# Exploring a minibinder against AlgF

The target is the Pseudomonas alginate biosynthesis protein AlgF.

Target sequence: MDKNNNGSFTANLYVNGLPVVLNQQRLKLKLRDPRITRRVQLEAETGLADKRASRLITLADHEDDKPLLFTFTAQGDSYAITVSLRGIYDQARLVIEPGTHDLLVSTTERSEFFSISKMGVLRATLIDFETGPAYIDLATESNQIPLYKTVINGMSVFKNVDPNLTGHTAFNNKPVIFVMKIIDKLPLSA

Starting binder: NMFKMYANMFQAFYKNYKKVMKDNDEIDVEEFKKALANFKKLVDKVEKDEEGEDEELNKEADKAFDKLSKIMLKFIDELFDDDDEEAKKRRQ

Folding the sequences together gives this model.
């Protein structure tokens, strides 16, 4: 046991007022709408049937949708990030998919760690956060590239690739700024 | 062919989640497989009716789709057991 375990915590994340969620949550919510059309139903069911698409981290459709609970498990000044929800993806780890560089969850891969930056503080840890929401970016430890957001077929997708280098968007793209709301500080026995 | 796209989607769901479904005692995998087999038969018949003239066949295929979709939604509720109203109340 060392001081690094004292810096673990749970949090919600938001972008522009929308909760950051798992795509299976977003798609399941669509299927619960009694006014759903057959076309939208097929699209949502197809995404749920696709083991990759269901694991993507994305933005909720509505500001009042239930946010996803992330557990930031400290390892020094970096974090393993897992998700807490009921079902088969409970405790799944945030990772970057090789090839696409998409942010998604995995039940088997444990290789990616993240660092947190806030204004003036690189590699922030729990002591760097005051009461209330914080504005942060997240960078992957493997390449020190922060997460960026893009939109593919109307769905937000996060990537650890600078979009200015990929030619997908205009030159003024910047790392995504998350609003992080810390929910609980975790005990060492967690 | 819309029905064919649905059949491919249901087959993909089964293939991708069958191990998890078999490990969950609340999920009747054999019910899903039987419904999927029946739906595939109807889709094949609809494809052979190239001009779409058999309205009863299309209605039968649509009913088979609805049955299969309901079974899949039940599995989705078991696999992705997100908060329902009862679970929400217990957490608060």
């Amino acid at each position: 046991m060392d001081k690094n375990n004292n810096g673990s915590f749970t949090a919600n994340l938001y972008v522009n007022g929308l909760p950051v969620v798992l795509n299976q949550q977003r798609l399941k919510l669509k299927l619960r709408d009694p006014r759903i059309t057959r076309r939208v139903q097929l699209e949502a069911e197809t995404g749920l049937a696709d083991k990759r698409a269901s694991r993507l981290i994305t933005l909720a459709d509505h500001e009042d949708d239930k946010p996803l609970l992330f557990t930031f498990t400290a390892q020094g000044d970096s974090y393993a990030i897992t998700v807490s929800l009921r079902g088969i993806y409970d405790q799944a780890r945030l990772v970057i998919e090789p090839g696409t560089h998409d942010l998604l969850v995995s039940t088997t891969e444990r290789s990616e760690f993240f660092s947190i930056s806030k204004m003036g503080v690189l590699r922030a840890t729990l002591i760097d956060f005051e009461t209330g929401p914080a504005y942060i970016d997240l960078a992957t430890e493997s390449n020190q590239i922060p997460l960026y957001k893009t939109v593919i077929n109307g769905m937000s997708v996060f990537k650890n690739v600078d979009p200015n280098l990929t030619g997908h968007t205009a030159f003024n793209n910047k790392p995504v700024i998350f609003v992080m709301k810390i929910i609980d500080k975790l005990p060492l026995s967690a | 062919n819309m029905f064919k796209m649905y059949a491919n989607m249901f087959q993909a769901f089964y293939k991708n989640y069958k191990k998890v479904m078999k490990d969950n005692d609340e999920i009747d995998v054999e019910e899903f497989k039987k419904a999927l087999a029946n739906f595939k038969k109807l889709v094949d018949k609809v494809e052979k009716d190239e001009e779409g003239e058999d309205e009863e066949l299309n209605k039968e295929a649509d009913k088979a789709f609805d049955k299969l979709s309901k079974i899949m939604l039940k599995f989705i509720d078991e696999l992705f057991d997100d908060d329902d109203e009862e679970a929400k109340k217990r957490r608060q």

Every structure here is a computed model, and every effect on binding is predicted from those models, not measured.

## Trial 1

What happens when Asp81Gly removes a side chain from the loop after the binder's third helix? Computed binding rises sharply. Asp81 rests against the target's Arg86, whereas Gly81 makes a backbone hydrogen bond to target Lys28, and binder Asp82 gains a salt bridge to target Arg32. Glycine's flexibility may let the loop settle better. This design becomes the parent, on which further changes are made.

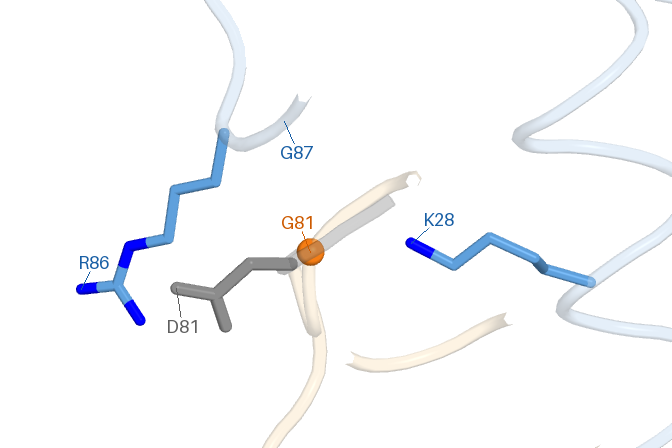
Asp81Gly, with the old residue gray, the new one orange, and target Lys28, Arg86 and Gly87 blue. Dashes in these pictures mark polar contacts in a single prediction; a bond that most other predictions lack is treated as absent in the text.

## Trial 2

How does helix 3 take Ile76Met together with Leu79Tyr? The calculation strongly disfavors the pair, so the parent stays. In the parent, Ile76 nestles against target Lys28 and Leu48, and Leu79 shares a backbone hydrogen bond with target Ile88. The variant cannot be placed reliably on AlgF, so its contacts offer no explanation.

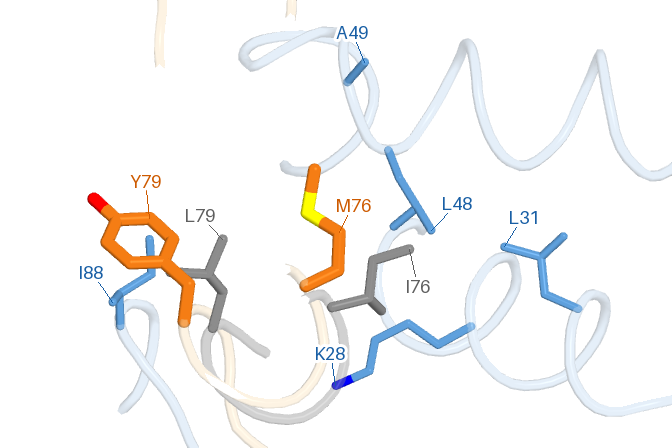
Ile76Met and Leu79Tyr, with target Lys28, Leu48 and Ile88.

## Trial 3

What if Leu79Met comes with Gly81Asp, which restores the loop's aspartate? Computed binding drops steeply, and neither is kept. Met79 only grazes target Gly87 and Ile88, and the backbone bonds from binder positions 79 and 81 both disappear. Helix 1 also loses contacts with target Arg38 and Leu42. Undoing trial 1 probably explains much of the drop, though methionine may contribute.

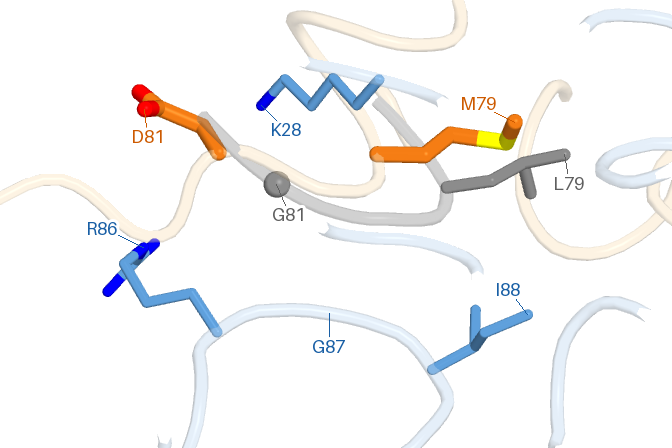
Gly81Asp and Leu79Met near target Lys28, Arg86, Gly87 and Ile88.

## Trial 4

Suppose two hydrophobic residues become more polar, through Val20Glu in helix 1 and Phe65Tyr in helix 3. What follows? The pair is predicted to be helpful, and both enter the parent. Val20 has no lasting contact, but Glu20 reaches target Lys51 for a salt bridge and leans against Ile88. Tyr65 keeps phenylalanine's contact with target Arg38 and adds hydrogen bonds to Gln41 and Glu45. Either change could account for the gain.

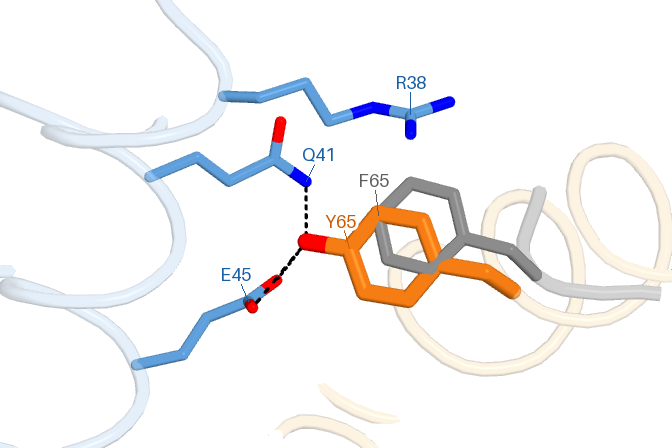
Phe65Tyr beside target Arg38, Gln41 and Glu45.

## Trial 5

Does the length of an acid matter, with Asp77Glu in helix 3 and Glu85Asp in helix 4? Computed binding hardly moves, and the parent stands. Either acid at 77 pairs with target Arg32, while neither at 85 steadily engages AlgF.

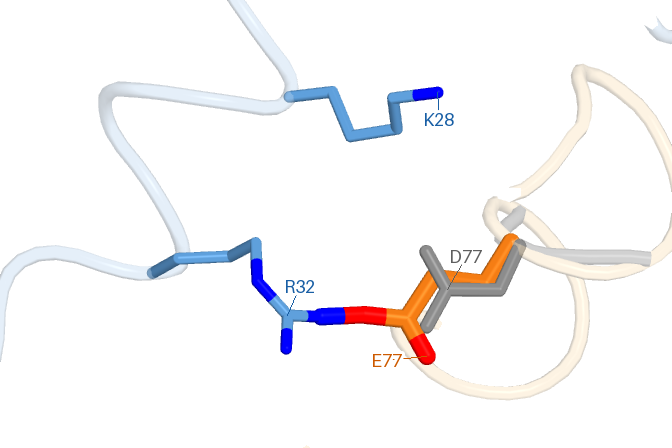
Asp77Glu with target Lys28 and Arg32.

## Trial 6

What comes of enlarging two polar residues, with Asn16Tyr in helix 1 and Ser69Gln in helix 3? The combination is predicted to be very harmful and is dropped. Tyr16 lies against target Lys51 but lacks asparagine's hydrogen bond to the backbone of target Ala49. Serine bonds to target Gln41 and Glu45, glutamine only to Glu45, and binder Tyr65 loses contacts with both. The shorter side chains may fit these polar partners better.

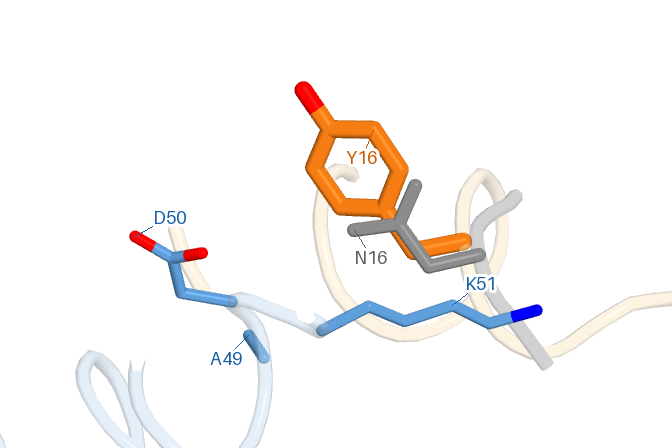
Asn16Tyr alongside target Ala49, Asp50 and Lys51.

## Trial 7

How about more aromatic bulk, from Met2Tyr in helix 1 and Phe80Trp in helix 3? Computed binding goes down, so the parent remains. Tyr2 loses methionine's faint touch on target Leu42. Trp80 meets the same target residues as phenylalanine, Gln24, Leu48, Ile88 and Tyr89, but binder Leu73 parts from target Leu31. The larger ring may nudge the helix, although its effect is not isolated.

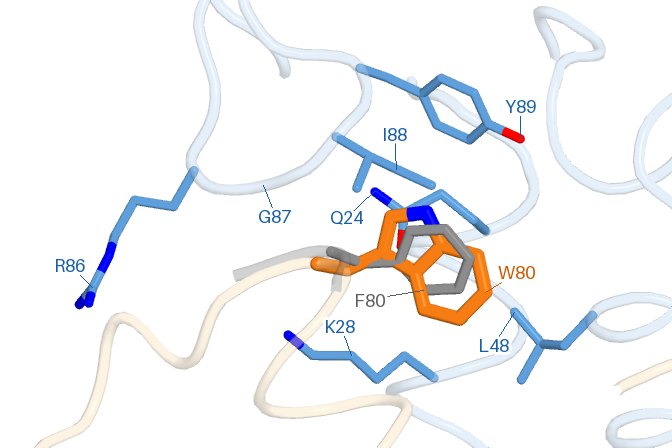
Phe80Trp among target Gln24, Leu48, Ile88 and Tyr89.

## Trial 8

What do two added acids do, Ile76Asp in helix 3 and Gly81Glu in the loop? They are heavily disfavored by the calculation and set aside. The binder shifts: Asp76 leaves isoleucine's place by target Lys28 and Leu48 to hydrogen-bond with Gln24 and the Ile88 backbone. Binder positions 79 and 81 lose their backbone bonds, and Phe80 separates from target Gln24 and Leu48. The new contacts apparently cannot repay these losses.

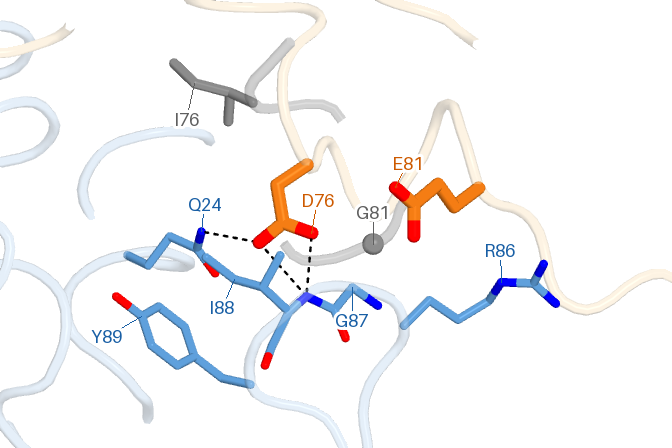
Ile76Asp and Gly81Glu near target Gln24, Arg86 and Ile88, with the old binder laid onto the new pose.

## Trial 9

Where does Tyr65Trp lead when joined by the loop change Asp82Ser? The pair is predicted to be harmless but no advance, and is not adopted. Trp65 still lies against target Arg38 and Gln41 without tyrosine's hydrogen bonds, and binder Asp66 loses its salt bridge to Arg38. New hydrogen bonds, including one from the Ser82 backbone to target Arg86, may compensate.

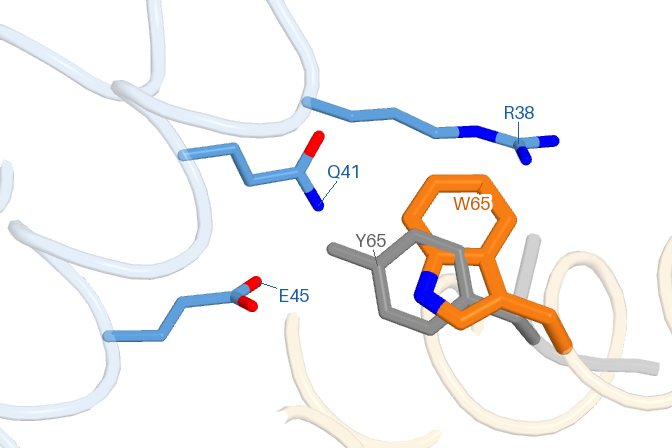
Tyr65Trp facing target Arg38, Gln41 and Glu45.

## Trial 10

What is the effect of Met9Asn, which puts a short amide in helix 1? The calculation disfavors it, and methionine stays. Met9 spreads across target Leu42, Glu45, Thr46 and Ala49, while Asn9 reaches only Thr46. Its hydrogen bond there seems a poor trade for broad nonpolar contact.

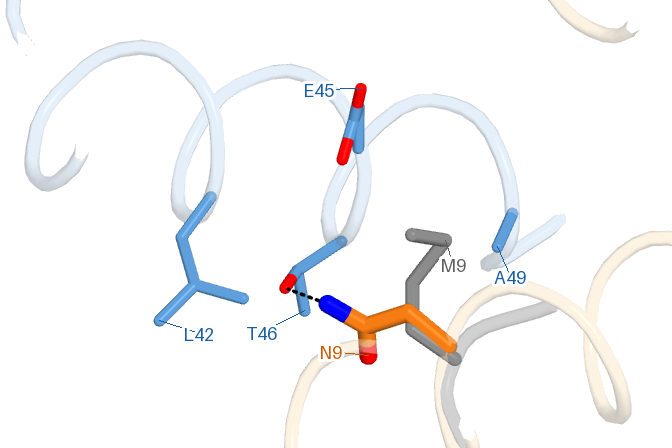
Met9Asn with target Leu42, Glu45, Thr46 and Ala49.

## Trial 11

And if Ile76Ala trims helix 3 while Arg91Tyr puts a ring on helix 4? Computed binding goes up, giving a new parent. Ala76 still touches target Lys28 but no longer Leu48. Where Arg91 has no regular partner, Tyr91 settles against target Leu29, Arg32, Asp33 and Pro34 and hydrogen-bonds to the Leu29 backbone. Binder Asp77 and Asp83 gain salt bridges to target Lys28 and Arg32, respectively. The ring plausibly anchors helix 4, but the two changes are not tested apart.

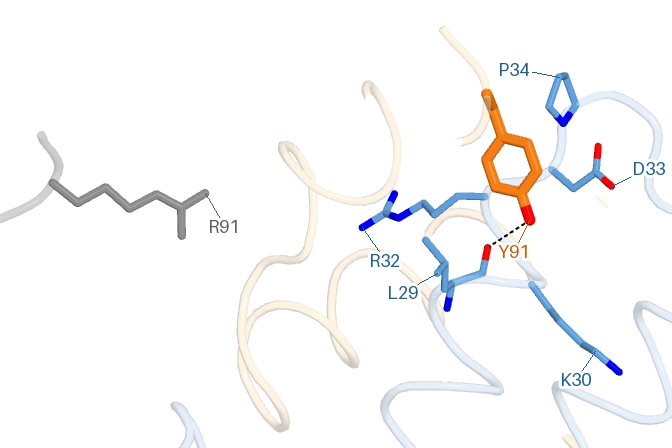
Arg91Tyr by target Leu29, Arg32, Asp33 and Pro34, with the old binder laid onto the new pose.

## Trial 12

What would you expect from Tyr17Phe in helix 1 plus Arg90Thr in helix 4? Together they are predicted to be harmful, and the parent is retained. Phe17 preserves the ring's contacts but cannot hydrogen-bond to target Ser54 or the Leu48 backbone. Thr90 gives up arginine's hold on target His62 and its salt bridges to Asp64 and Asp65. Either loss could matter.

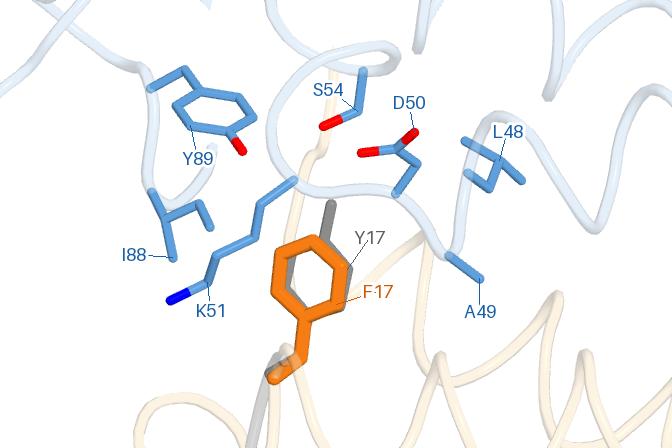
Tyr17Phe near target Leu48, Ala49, Lys51, Ser54 and Ile88.

## Trial 13

How does a positive charge fare in helix 3, with Tyr65Arg? Computed binding is essentially level, and tyrosine is kept. Arg65 loses tyrosine's contacts and sits near the like-charged target Arg38, whose salt bridge to binder Asp66 breaks. The contacts do not explain this tolerance, but it suggests that Tyr65's hydrogen bonds are dispensable.

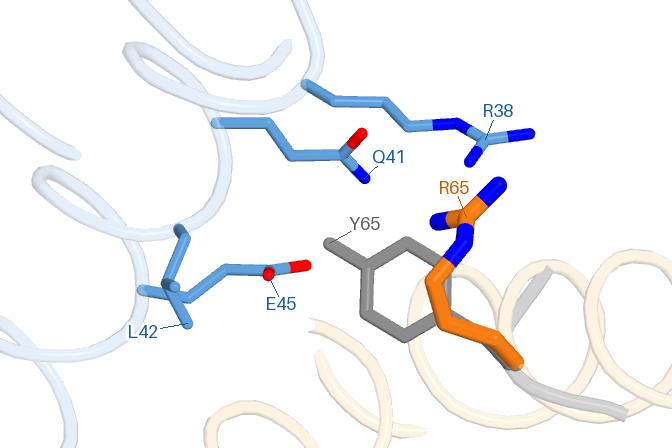
Tyr65Arg beside target Arg38, Gln41, Leu42 and Glu45.

## Trial 14

What does a larger ring do in helix 1, with Tyr17Trp? The calculation has no clear preference, so the parent holds. Like tyrosine, Trp17 touches target Ala49, Lys51 and Ile88 and bonds to the Leu48 backbone, but the Ser54 bond is gone. A ring that can donate a hydrogen bond may be enough.

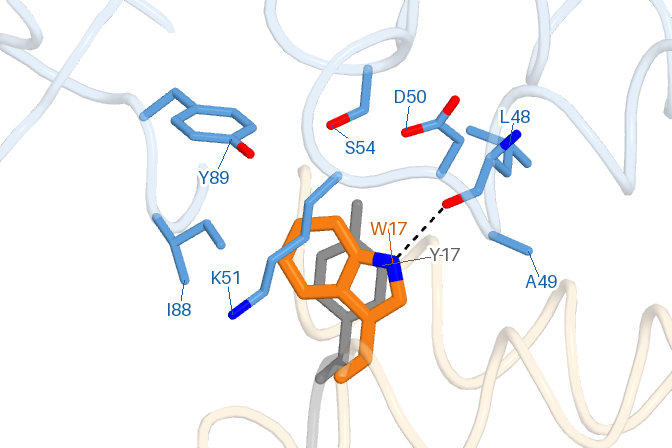
Tyr17Trp among target Leu48, Ala49, Lys51, Ser54 and Ile88.

## Trial 15

What happens when Tyr65Trp is paired with the loop change Asp83Gln? Computed binding falls, and neither is carried forward. Trp65 again lacks tyrosine's hydrogen bonds. Gln83 trades salt bridges with target Lys28 and Arg32 for bonds to the backbone of Gln25 and Leu29, while binder Tyr91 loses its own bond to Leu29. Since position 65 is tolerant in trials 9 and 13, the missing charge is the likelier cause.

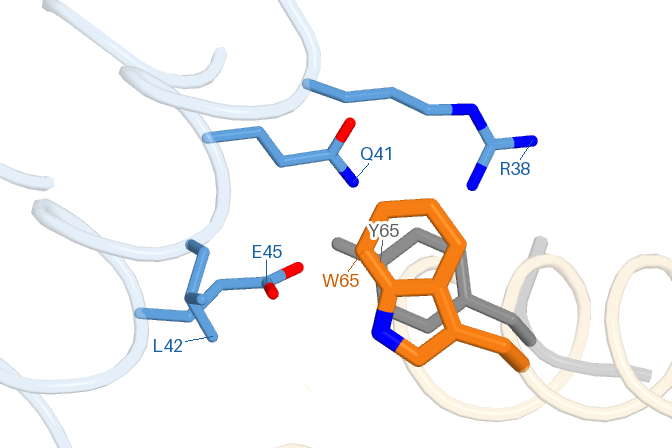
Tyr65Trp with target Arg38, Gln41, Leu42 and Glu45.

## What AlgF wants from a binder

The best of the series is the design from trial 11, carrying Val20Glu, Phe65Tyr, Ile76Ala, Asp81Gly and Arg91Tyr. Its predicted binding is far better than that of the start, and its interface is modelled with confidence.

Final binder: NMFKMYANMFQAFYKNYKKEMKDNDEIDVEEFKKALANFKKLVDKVEKDEEGEDEELNKEADKAYDKLSKIMLKFADELFGDDDEEAKKRYQ

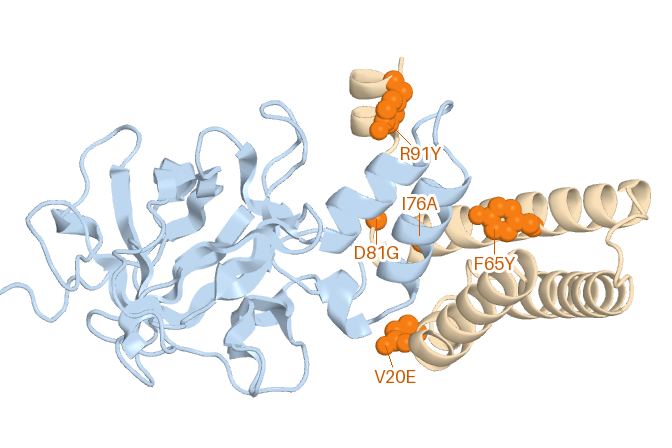
The final complex, with AlgF pale blue, the binder pale orange, and side chains that differ from the start as orange spheres.

On helix 1, the predictions favor a long nonpolar residue at 9 and a hydrogen-bonding aromatic at 17. Paired changes also point, less firmly, to asparagine at 16 and an acid at 20, facing target Lys51.

On helix 3, they favor keeping Ser69 by target Gln41 and Glu45, and Leu79 and Phe80 by target Ile88. Alanine can serve at 76, and position 65 accepts several large side chains.

In the loop, the clearest predicted preference is glycine at 81. Acids at 77 and 83 complement target Lys28 and Arg32. On helix 4, the favored design sets Arg90 against target Asp64 and Asp65, and Tyr91 against target Leu29 and Pro34.

The calculations argue against an acid at 81 or a short polar residue at 9. On the evidence of paired changes only, they also discourage an acid at 76, extra bulk at 16, 69, 79 or 80, and removing the charge at 83 or 90.